# Reshaping a nanobody interface with a YgiW/YdeI family protein

The target was a YgiW/YdeI family stress tolerance OB fold protein from Enterobacterales: MQQSHAGHKVQQENSQSRIQIVSSMHEGAWITLEGNVVSQQQDEWYTFRDPTGTIKVRIPQKVWNGQHFDAQDLVRVSGPVSHENDGSILYVAVISKP

The starting binder was a nanobody of 120 residues: QVQLVETGGGLVQAGGSLRLSCAASGNTFSRLNVGWFRQAPGKQRELVAAITSSGGTDYADSVKGRFTISRDNTKGSVYLQMNSLKPEDTAVYYCAADDSSGTPNKDVYWGRGTQVTVSS

Predicted starting complex, target first:
Amino acid sequence: MQQSHAGHKVQQENSQSRIQIVSSMHEGAWITLEGNVVSQQQDEWYTFRDPTGTIKVRIPQKVWNGQHFDAQDLVRVSGPVSHENDGSILYVAVISKP
Amino acid sequence: QVQLVETGGGLVQAGGSLRLSCAASGNTFSRLNVGWFRQAPGKQRELVAAITSSGGTDYADSVKGRFTISRDNTKGSVYLQMNSLKPEDTAVYYCAADDSSGTPNKDVYWGRGTQVTVSS
């Protein structure tokens, strides 16, 4: 008997990647994450959160493409990972609802 | 600046195969990290396969075992071999590339797409 608590989707069958694996990915590897854009750092830089942690993301205006998602919206982001001096970054190429 | 052109789309019966090509212009191909995306009508664009400049590959669960991504640095091209095609693979397929030298204003470049239609 499987129970979901607090609305979190723990038991998805598709091998959805999580933020916690990003540090082990190769430079430039493409990933799809599901989570929330929870705050704006500046301009096109945001904090993205999933059940395993947070990651800095860049979401250019052209990628938003007039879409508006707040911190409660579950979204899917895809793009390449970069390992930089102050941590890993996802450069978002696509953002959408799951 | 990188320009990408997809070719190889078309109409194919279920169970058939197609090979897509993503040709990159410019002298930066060896540094490109490439993703293949697809977008079906009324659906969101989704990543289906990716290959790094060093040759590492990954796939969405929905295509694992059926699709194979590869690259030929001599021809400046990335390929997506699609086998055992299903009607749900019907979509416009796009290649996208990240030039590793573009940090921190890393630009992602897109092709115009190629239509794949899988009939039952």

The site centred on the target's Trp30, with Pro80, Tyr91, Ala93 and Val94 extending a largely hydrophobic surface. The nanobody surrounded that tryptophan with Phe37, Leu47, Ala50, Ala96 and Val108, so its framework shared the work with its loops. CDR2 lay beside target Ala29, while CDR3 reached target Glu27, Arg58 and Tyr91.

Numbering runs sequentially along each chain, without an antibody scheme. Every substitution was in the binder, and each mutant was compared with the incumbent, the best design up to that point. All structures and outcomes here were predicted by models, and none was checked by experiment.

## 1. Positions 56, 98 and 103

We begin with p.Gly56Arg, p.Asp98Val and p.Thr103Arg, which together scored far below the starting design. Arg56 hydrogen-bonded to target His26, Val98 added target Trp30 to the aspartate's contact with Pro80, and Arg103 found no lasting partner. But the nanobody shifted, and its Asn33 lost a backbone hydrogen bond to Trp30 while its framework lost some packing on target Ile31 and Val94. Those losses may have outweighed the gains.

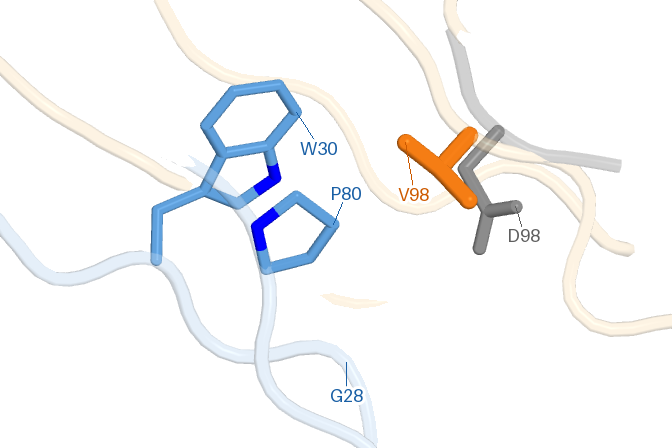
The p.Asp98Val substitution near target Gly28, Trp30 and Pro80, with the old side chain gray, the new one orange and target residues blue. Here and below, any dashes link polar atoms that lie close in one sampled model; the discussion ignores those that don't recur across predictions.

## 2. Positions 35, 54 and 106

The mutant carrying p.Gly35Ser, p.Ser54Asn and p.Lys106Tyr ranked far lower. It could not be placed reliably on the target, so we have only the old contacts to go on. Lys106 had formed a salt bridge with target Glu27, which tyrosine cannot replace, whereas Gly35 had only grazed target Trp30 and Ser54 had no regular partner.

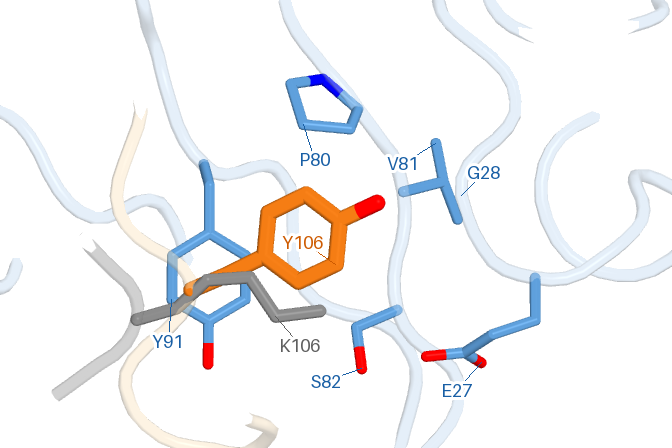
The p.Lys106Tyr substitution with target Glu27, Pro80, Ser82 and Tyr91.

## 3. Positions 33, 104 and 106

With p.Asn33His, p.Pro104Glu and p.Lys106Ala, predicted affinity fell sharply. His33 preserved the asparagine's contacts, which suggests that the trouble lay in CDR3. There Glu104 lost the proline's backbone hydrogen bond to target Tyr91. Ala106 still held target Arg58 through a backbone bond, but gave up the Glu27 salt bridge and the packing against Tyr91.

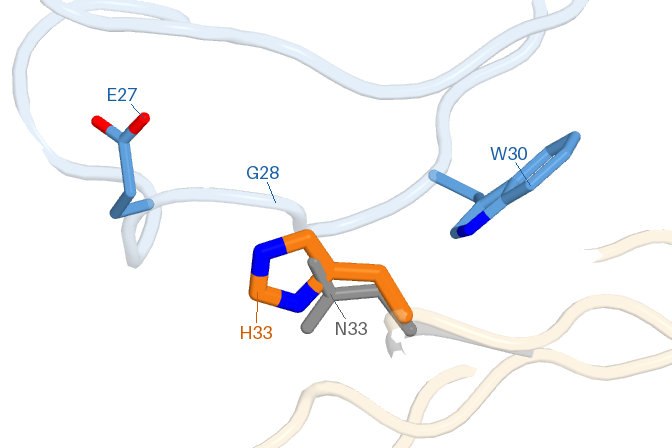
The p.Asn33His substitution beside target Glu27, Gly28 and Trp30.

## 4. Positions 35, 106 and 108

Next came p.Gly35Trp, p.Lys106Ile and p.Val108Leu, a combination that ranked far worse and yielded no trustworthy complex. Gly35 and Val108 had both bordered target Trp30, so larger side chains may have crowded that ring. Isoleucine also removed the charge that had paired with target Glu27.

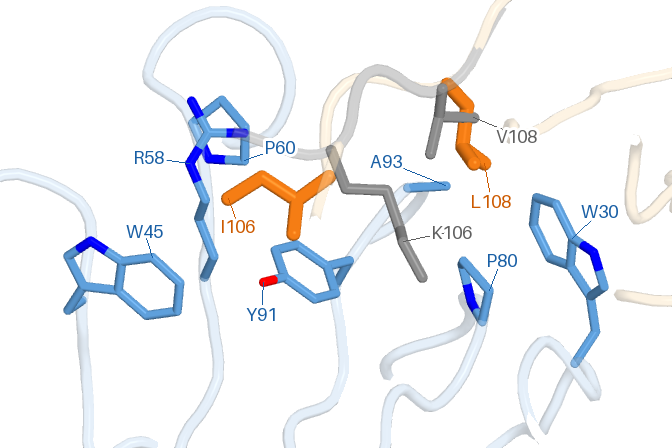
The p.Lys106Ile and p.Val108Leu substitutions, overlaid on the earlier pose, with target Trp30, Arg58, Tyr91 and Ala93.

## 5. Positions 52, 58 and 103

The mutant carrying p.Thr52Ser, p.Asp58Asn and p.Thr103Arg scored above the starting design and became the incumbent, keeping all three substitutions. Asp58 had made no steady contact, but Asn58 hydrogen-bonded to the backbone of target Trp30. An amide can donate a hydrogen bond where a carboxylate cannot, which offers a plausible reason for the gain.

Ser52 traded the threonine's packing on target Ala29 for light contact along His26 to Ala29. Arg103 remained unengaged, and binder Val108 lost touch with target Pro80. Because the substitutions arrived together, we cannot credit any one alone.

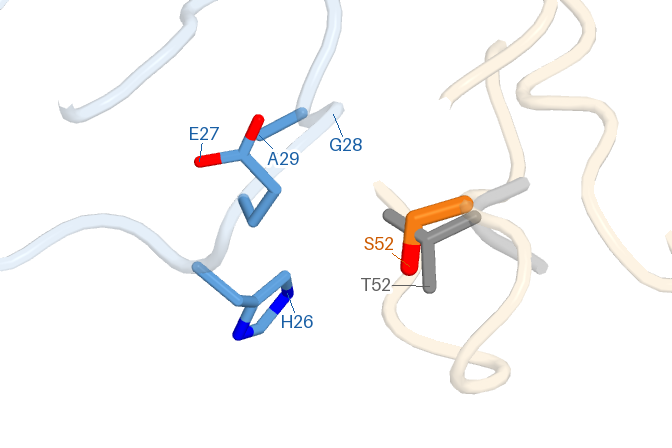
The p.Thr52Ser substitution alongside target His26, Glu27, Gly28 and Ala29.

## 6. Positions 56, 98 and 106

On that background, p.Gly56Arg, p.Asp98Val and p.Lys106Ala improved the modelled interface, and all were carried into a new incumbent. Arg56 rested against target His26, which glycine had hardly reached. Val98 spread the aspartate's contact with target Pro80 to Trp30 and Tyr91, a setting that should suit a nonpolar side chain. Lys106 had by now only skimmed target Arg58, whereas Ala106 made a backbone hydrogen bond to it and packed against Tyr91.

The pose shifted too: binder Gln44 reached target Lys97 and Pro98, while binder Asn33 lost its backbone bond to Trp30. Notice that each of these substitutions had appeared in a much poorer mutant. Their value apparently depended on the residues around them.

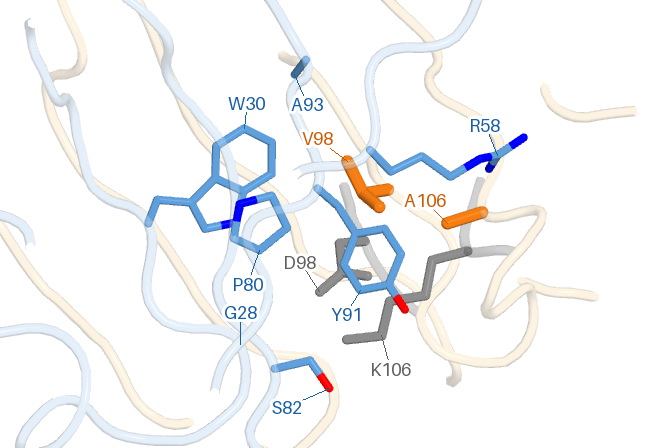
The p.Asp98Val and p.Lys106Ala substitutions among target Trp30, Arg58, Pro80 and Tyr91.

## 7. Positions 33, 56 and 108

With p.Asn33His, p.Arg56Gly and p.Val108Ala, predicted affinity was essentially unchanged, and the incumbent stayed. His33 added packing on target Trp30, while Gly56 nearly let go of target His26. Ala108 lost target Val63 but retained Ala93 and a backbone hydrogen bond to Lys62. The gain may have offset the losses, or each may have mattered little.

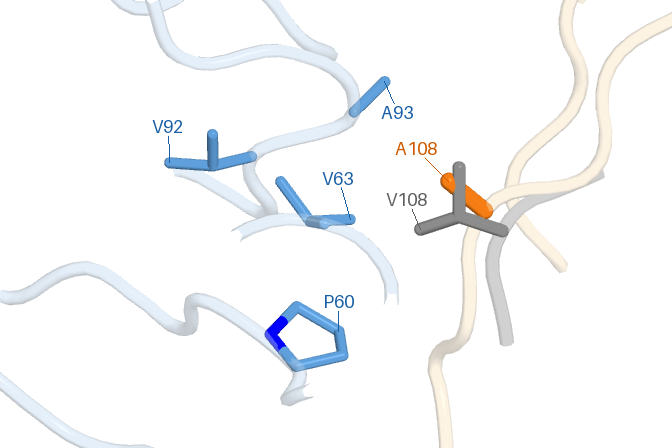
The p.Val108Ala substitution near target Pro60, Val63, Val92 and Ala93.

## 8. Positions 58, 96 and 97

Combining p.Asn58Tyr, p.Ala96Leu and p.Ala97Ser gave a mutant that ranked far lower. Tyr58 lost the asparagine's bond to the target Trp30 backbone and its packing on Ala29. Leu96 met target Ala93 instead of Trp30, Ser97 had no stable contact, and the nanobody moved. The bulkier residues probably disturbed the fit around the tryptophan.

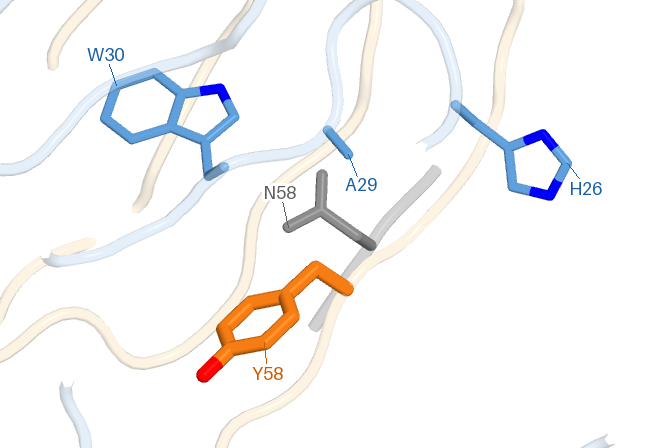
The p.Asn58Tyr substitution with target His26, Ala29 and Trp30.

## 9. Positions 52, 97 and 106

The set p.Ser52Gly, p.Ala97Val and p.Ala106Val scored far below the incumbent, and its placement was uncertain. Glycine removed the side chain that had lain against target Gly28. Ala106 had sat against target Arg58 and Tyr91, where a branch close to the backbone might have been awkward, although no dependable structure could confirm that.

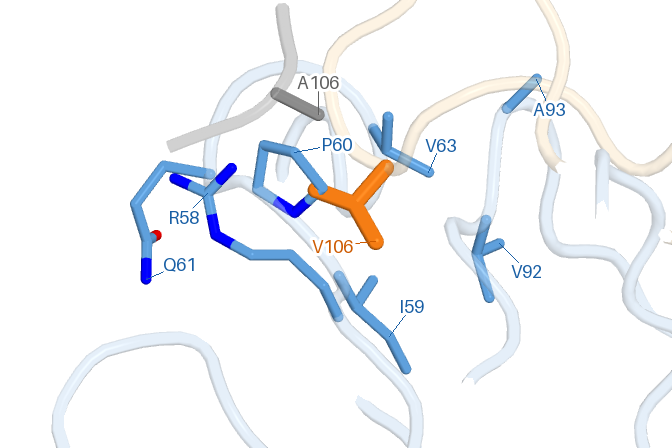
The p.Ala106Val substitution, superimposed on the earlier pose, near target Arg58, Pro60, Val92 and Ala93.

## 10. Positions 33, 52 and 104

After p.Asn33Ser, p.Ser52Thr and p.Pro104Ser, the modelled interface deteriorated greatly. Ser33 hydrogen-bonded to the backbone of target Gly28 but left Pro80, and Thr52 picked up target Ala29 as binder Asn58 lost it. The backbone bond at position 104 moved from target Arg58 to Tyr91, and binder Gln44 slipped from target Lys97 and Pro98 to Ser96. Such mixed exchanges did not readily explain so large a drop.

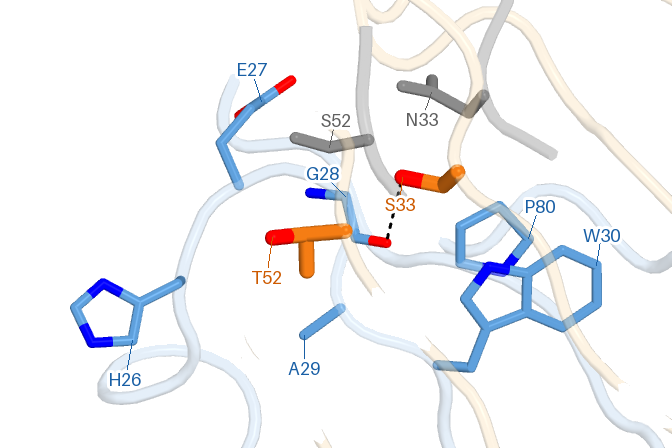
The p.Asn33Ser and p.Ser52Thr substitutions beside target Gly28, Ala29, Trp30 and Pro80.

## 11. Positions 56, 58 and 96

The mutant with p.Arg56Gln, p.Asn58Phe and p.Ala96Ser ranked far worse. Gln56 still leaned on target His26. Phe58, however, had no side-chain group to renew the hydrogen bond to the target Trp30 backbone, and polar Ser96 only brushed the tryptophan that alanine had packed against. As in mutant 8, a looser hold on Trp30 was a likely cause.

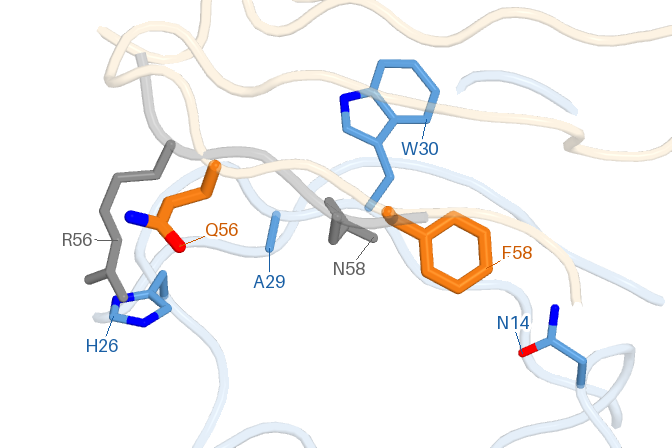
The p.Asn58Phe and p.Arg56Gln substitutions with target His26, Ala29 and Trp30.

## 12. Positions 34, 50 and 104

With p.Val34Ile, p.Ala50Trp and p.Pro104Ser, predicted affinity fell steeply. Trp50 touched more than alanine had, adding target Ala29 and a hydrogen bond to the Gly28 backbone. Yet the pose shifted, and binder Phe37 came away from target Ser78 and Val94, perhaps displaced by the added bulk. Ser104 also lost the backbone bond to target Arg58, while Ile34 made no lasting contact.

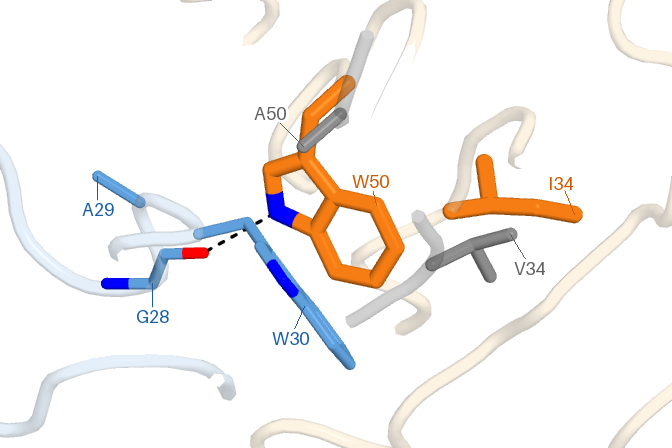
The p.Ala50Trp and p.Val34Ile substitutions near target Gly28, Ala29 and Trp30.

## 13. Positions 35, 52 and 103

Together, p.Gly35Ala, p.Ser52Asp and p.Arg103Lys scored far below the incumbent. Ala35 gained packing on target Trp30, and Asp52 hydrogen-bonded to target His26. In the incumbent, though, Arg103 had settled against target Tyr91 and formed a salt bridge with Glu84. Lysine kept the charge but lost the bridge and scarcely met the ring, suggesting that arginine's reach and flat guanidinium group mattered.

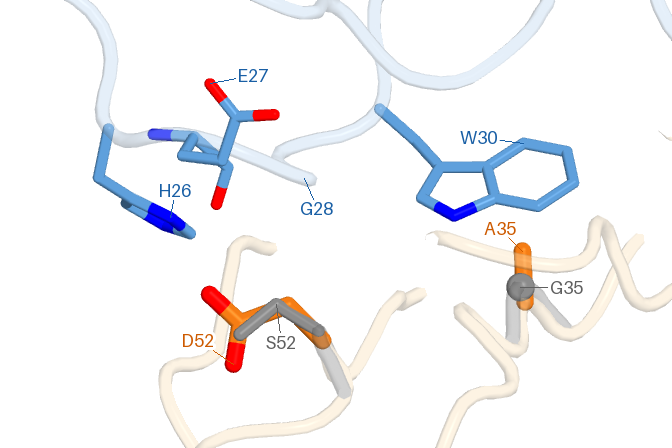
The p.Ser52Asp and p.Gly35Ala substitutions with target His26, Glu27, Gly28 and Trp30.

## 14. Positions 50, 104 and 106

The combination of p.Ala50Ile, p.Pro104Leu and p.Ala106Thr ranked far lower, with no convincing docked arrangement. Isoleucine added bulk where Ala50 had met target Trp30. Pro104 and Ala106 had both made backbone bonds to target Arg58, so replacing them may have altered the loop shape those bonds required.

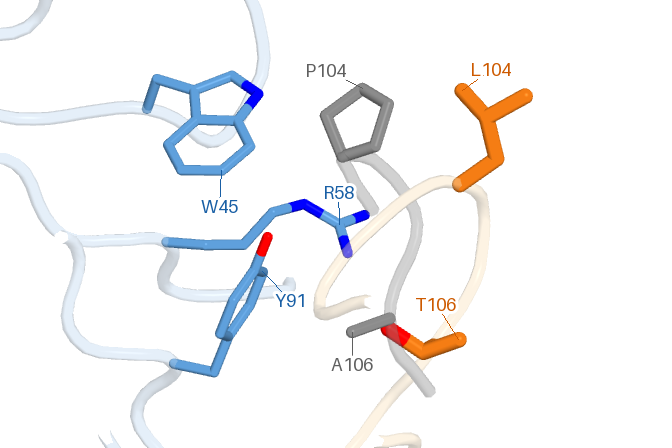
The p.Ala106Thr and p.Pro104Leu substitutions, mapped onto the earlier pose, with target Trp45, Arg58 and Tyr91.

## 15. Positions 35, 52 and 58

Introducing p.Gly35Ile, p.Ser52Tyr and p.Asn58Glu brought a large fall in predicted affinity and left the binding geometry unresolved. Big side chains replaced small residues next to target Trp30 and Gly28, possibly causing crowding. Charged glutamate also lacked the hydrogen-bond donor that Asn58 could offer the target backbone.

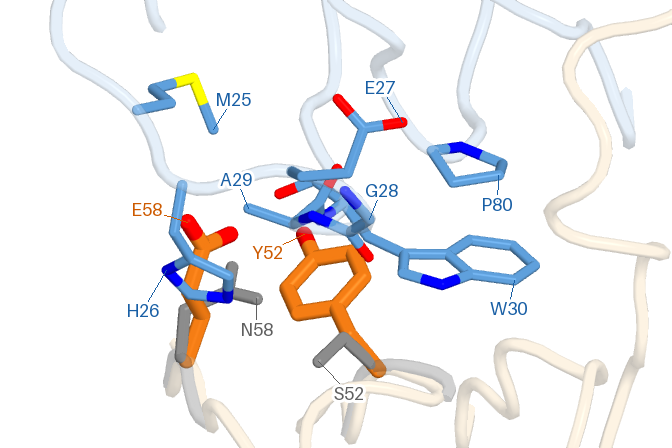
The p.Ser52Tyr and p.Asn58Glu substitutions, overlaid on the earlier pose, near target His26, Gly28, Ala29 and Trp30.

## 16. Positions 34, 50 and 103

The mutant bearing p.Val34Leu, p.Ala50Met and p.Arg103Leu ranked far worse and could not be positioned with confidence. Leucine could not reproduce the arginine's salt bridge with target Glu84, and methionine, like tryptophan and isoleucine before it, may have overfilled position 50. Val34 had been marginal to the interface, so the contacts said little about its replacement.

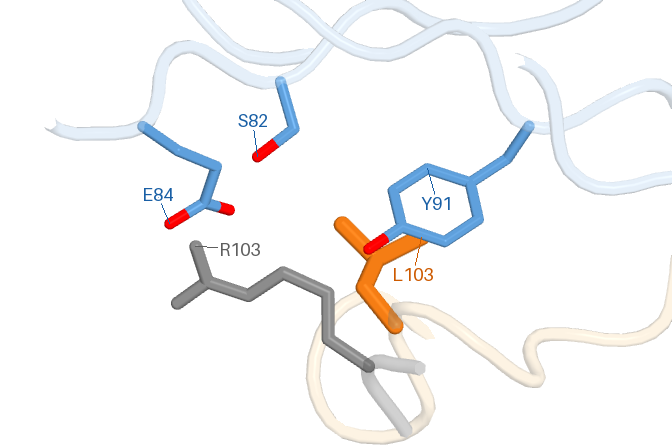
The p.Arg103Leu substitution, superimposed on the earlier pose, beside target Ser82, Glu84 and Tyr91.

## 17. Positions 52, 58 and 106

With p.Ser52His, p.Asn58Asp and p.Ala106Ser, the mutant scored far below the incumbent, and no reliable complex emerged. Histidine put a ring where serine had met target Gly28, aspartate removed the amide that had bonded to target Trp30, and serine added polarity where alanine had touched target Tyr91. Any of these could have contributed.

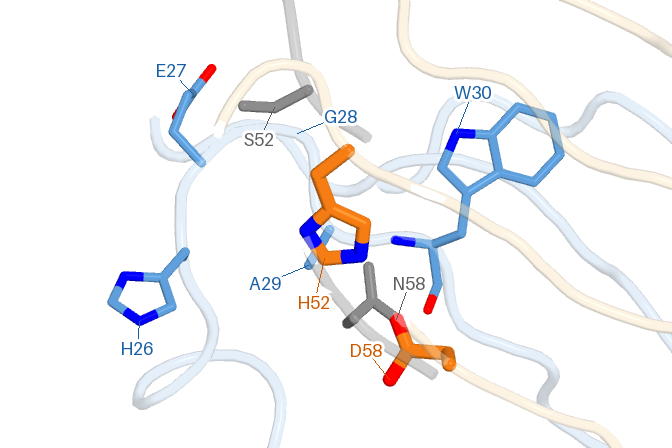
The p.Ser52His and p.Asn58Asp substitutions with target His26, Gly28, Ala29 and Trp30.

## What the target asked of a binder

The best design overall was mutant 6, which ranked far higher than the start and had a confidently predicted interface. It carried p.Thr52Ser, p.Gly56Arg, p.Asp58Asn, p.Asp98Val, p.Thr103Arg and p.Lys106Ala.

Its sequence was: QVQLVETGGGLVQAGGSLRLSCAASGNTFSRLNVGWFRQAPGKQRELVAAISSSGRTNYADSVKGRFTISRDNTKGSVYLQMNSLKPEDTAVYYCAAVDSSGRPNADVYWGRGTQVTVSS

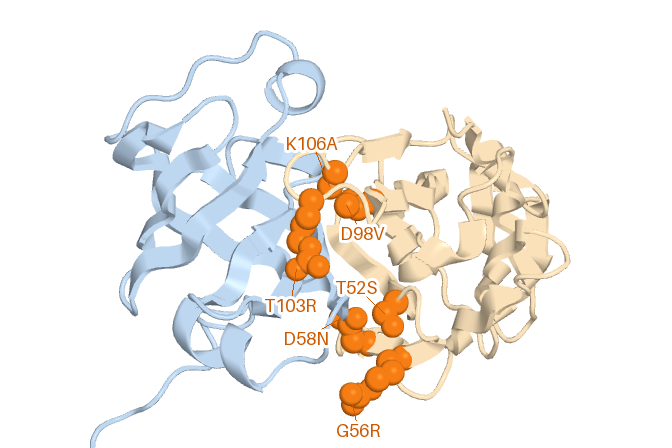
The whole final complex, with the target pale blue, the binder pale orange and the side chains that differ from the start as orange spheres.

Because substitutions always came in groups, the lessons for single positions are inferences. The predictions favored a close, nonpolar enclosure for target Trp30, built from binder Phe37, Leu47 and Val98 with small residues at Gly35, Ala50 and Ala96. Binder Val108 and Trp110 extended the packing over target Ala93 and Val94.

Around that core, they favored a compact serine at binder position 52, an asparagine at 58 to bond with the target backbone, and an arginine at 103 to engage target Glu84 and Tyr91. Binder Pro104 and Ala106 supplied backbone bonds to target Arg58. Positions 33, 56 and 108 looked more forgiving, at least when changed together.

The predictions disfavored mutants with extra bulk at binder positions 35, 50 or 96, aromatic or acidic residues at 58, or replacements for Arg103, Pro104 or Ala106. Above all, they favored preserving the snug fit around target Trp30 along with the polar contacts on either side of it.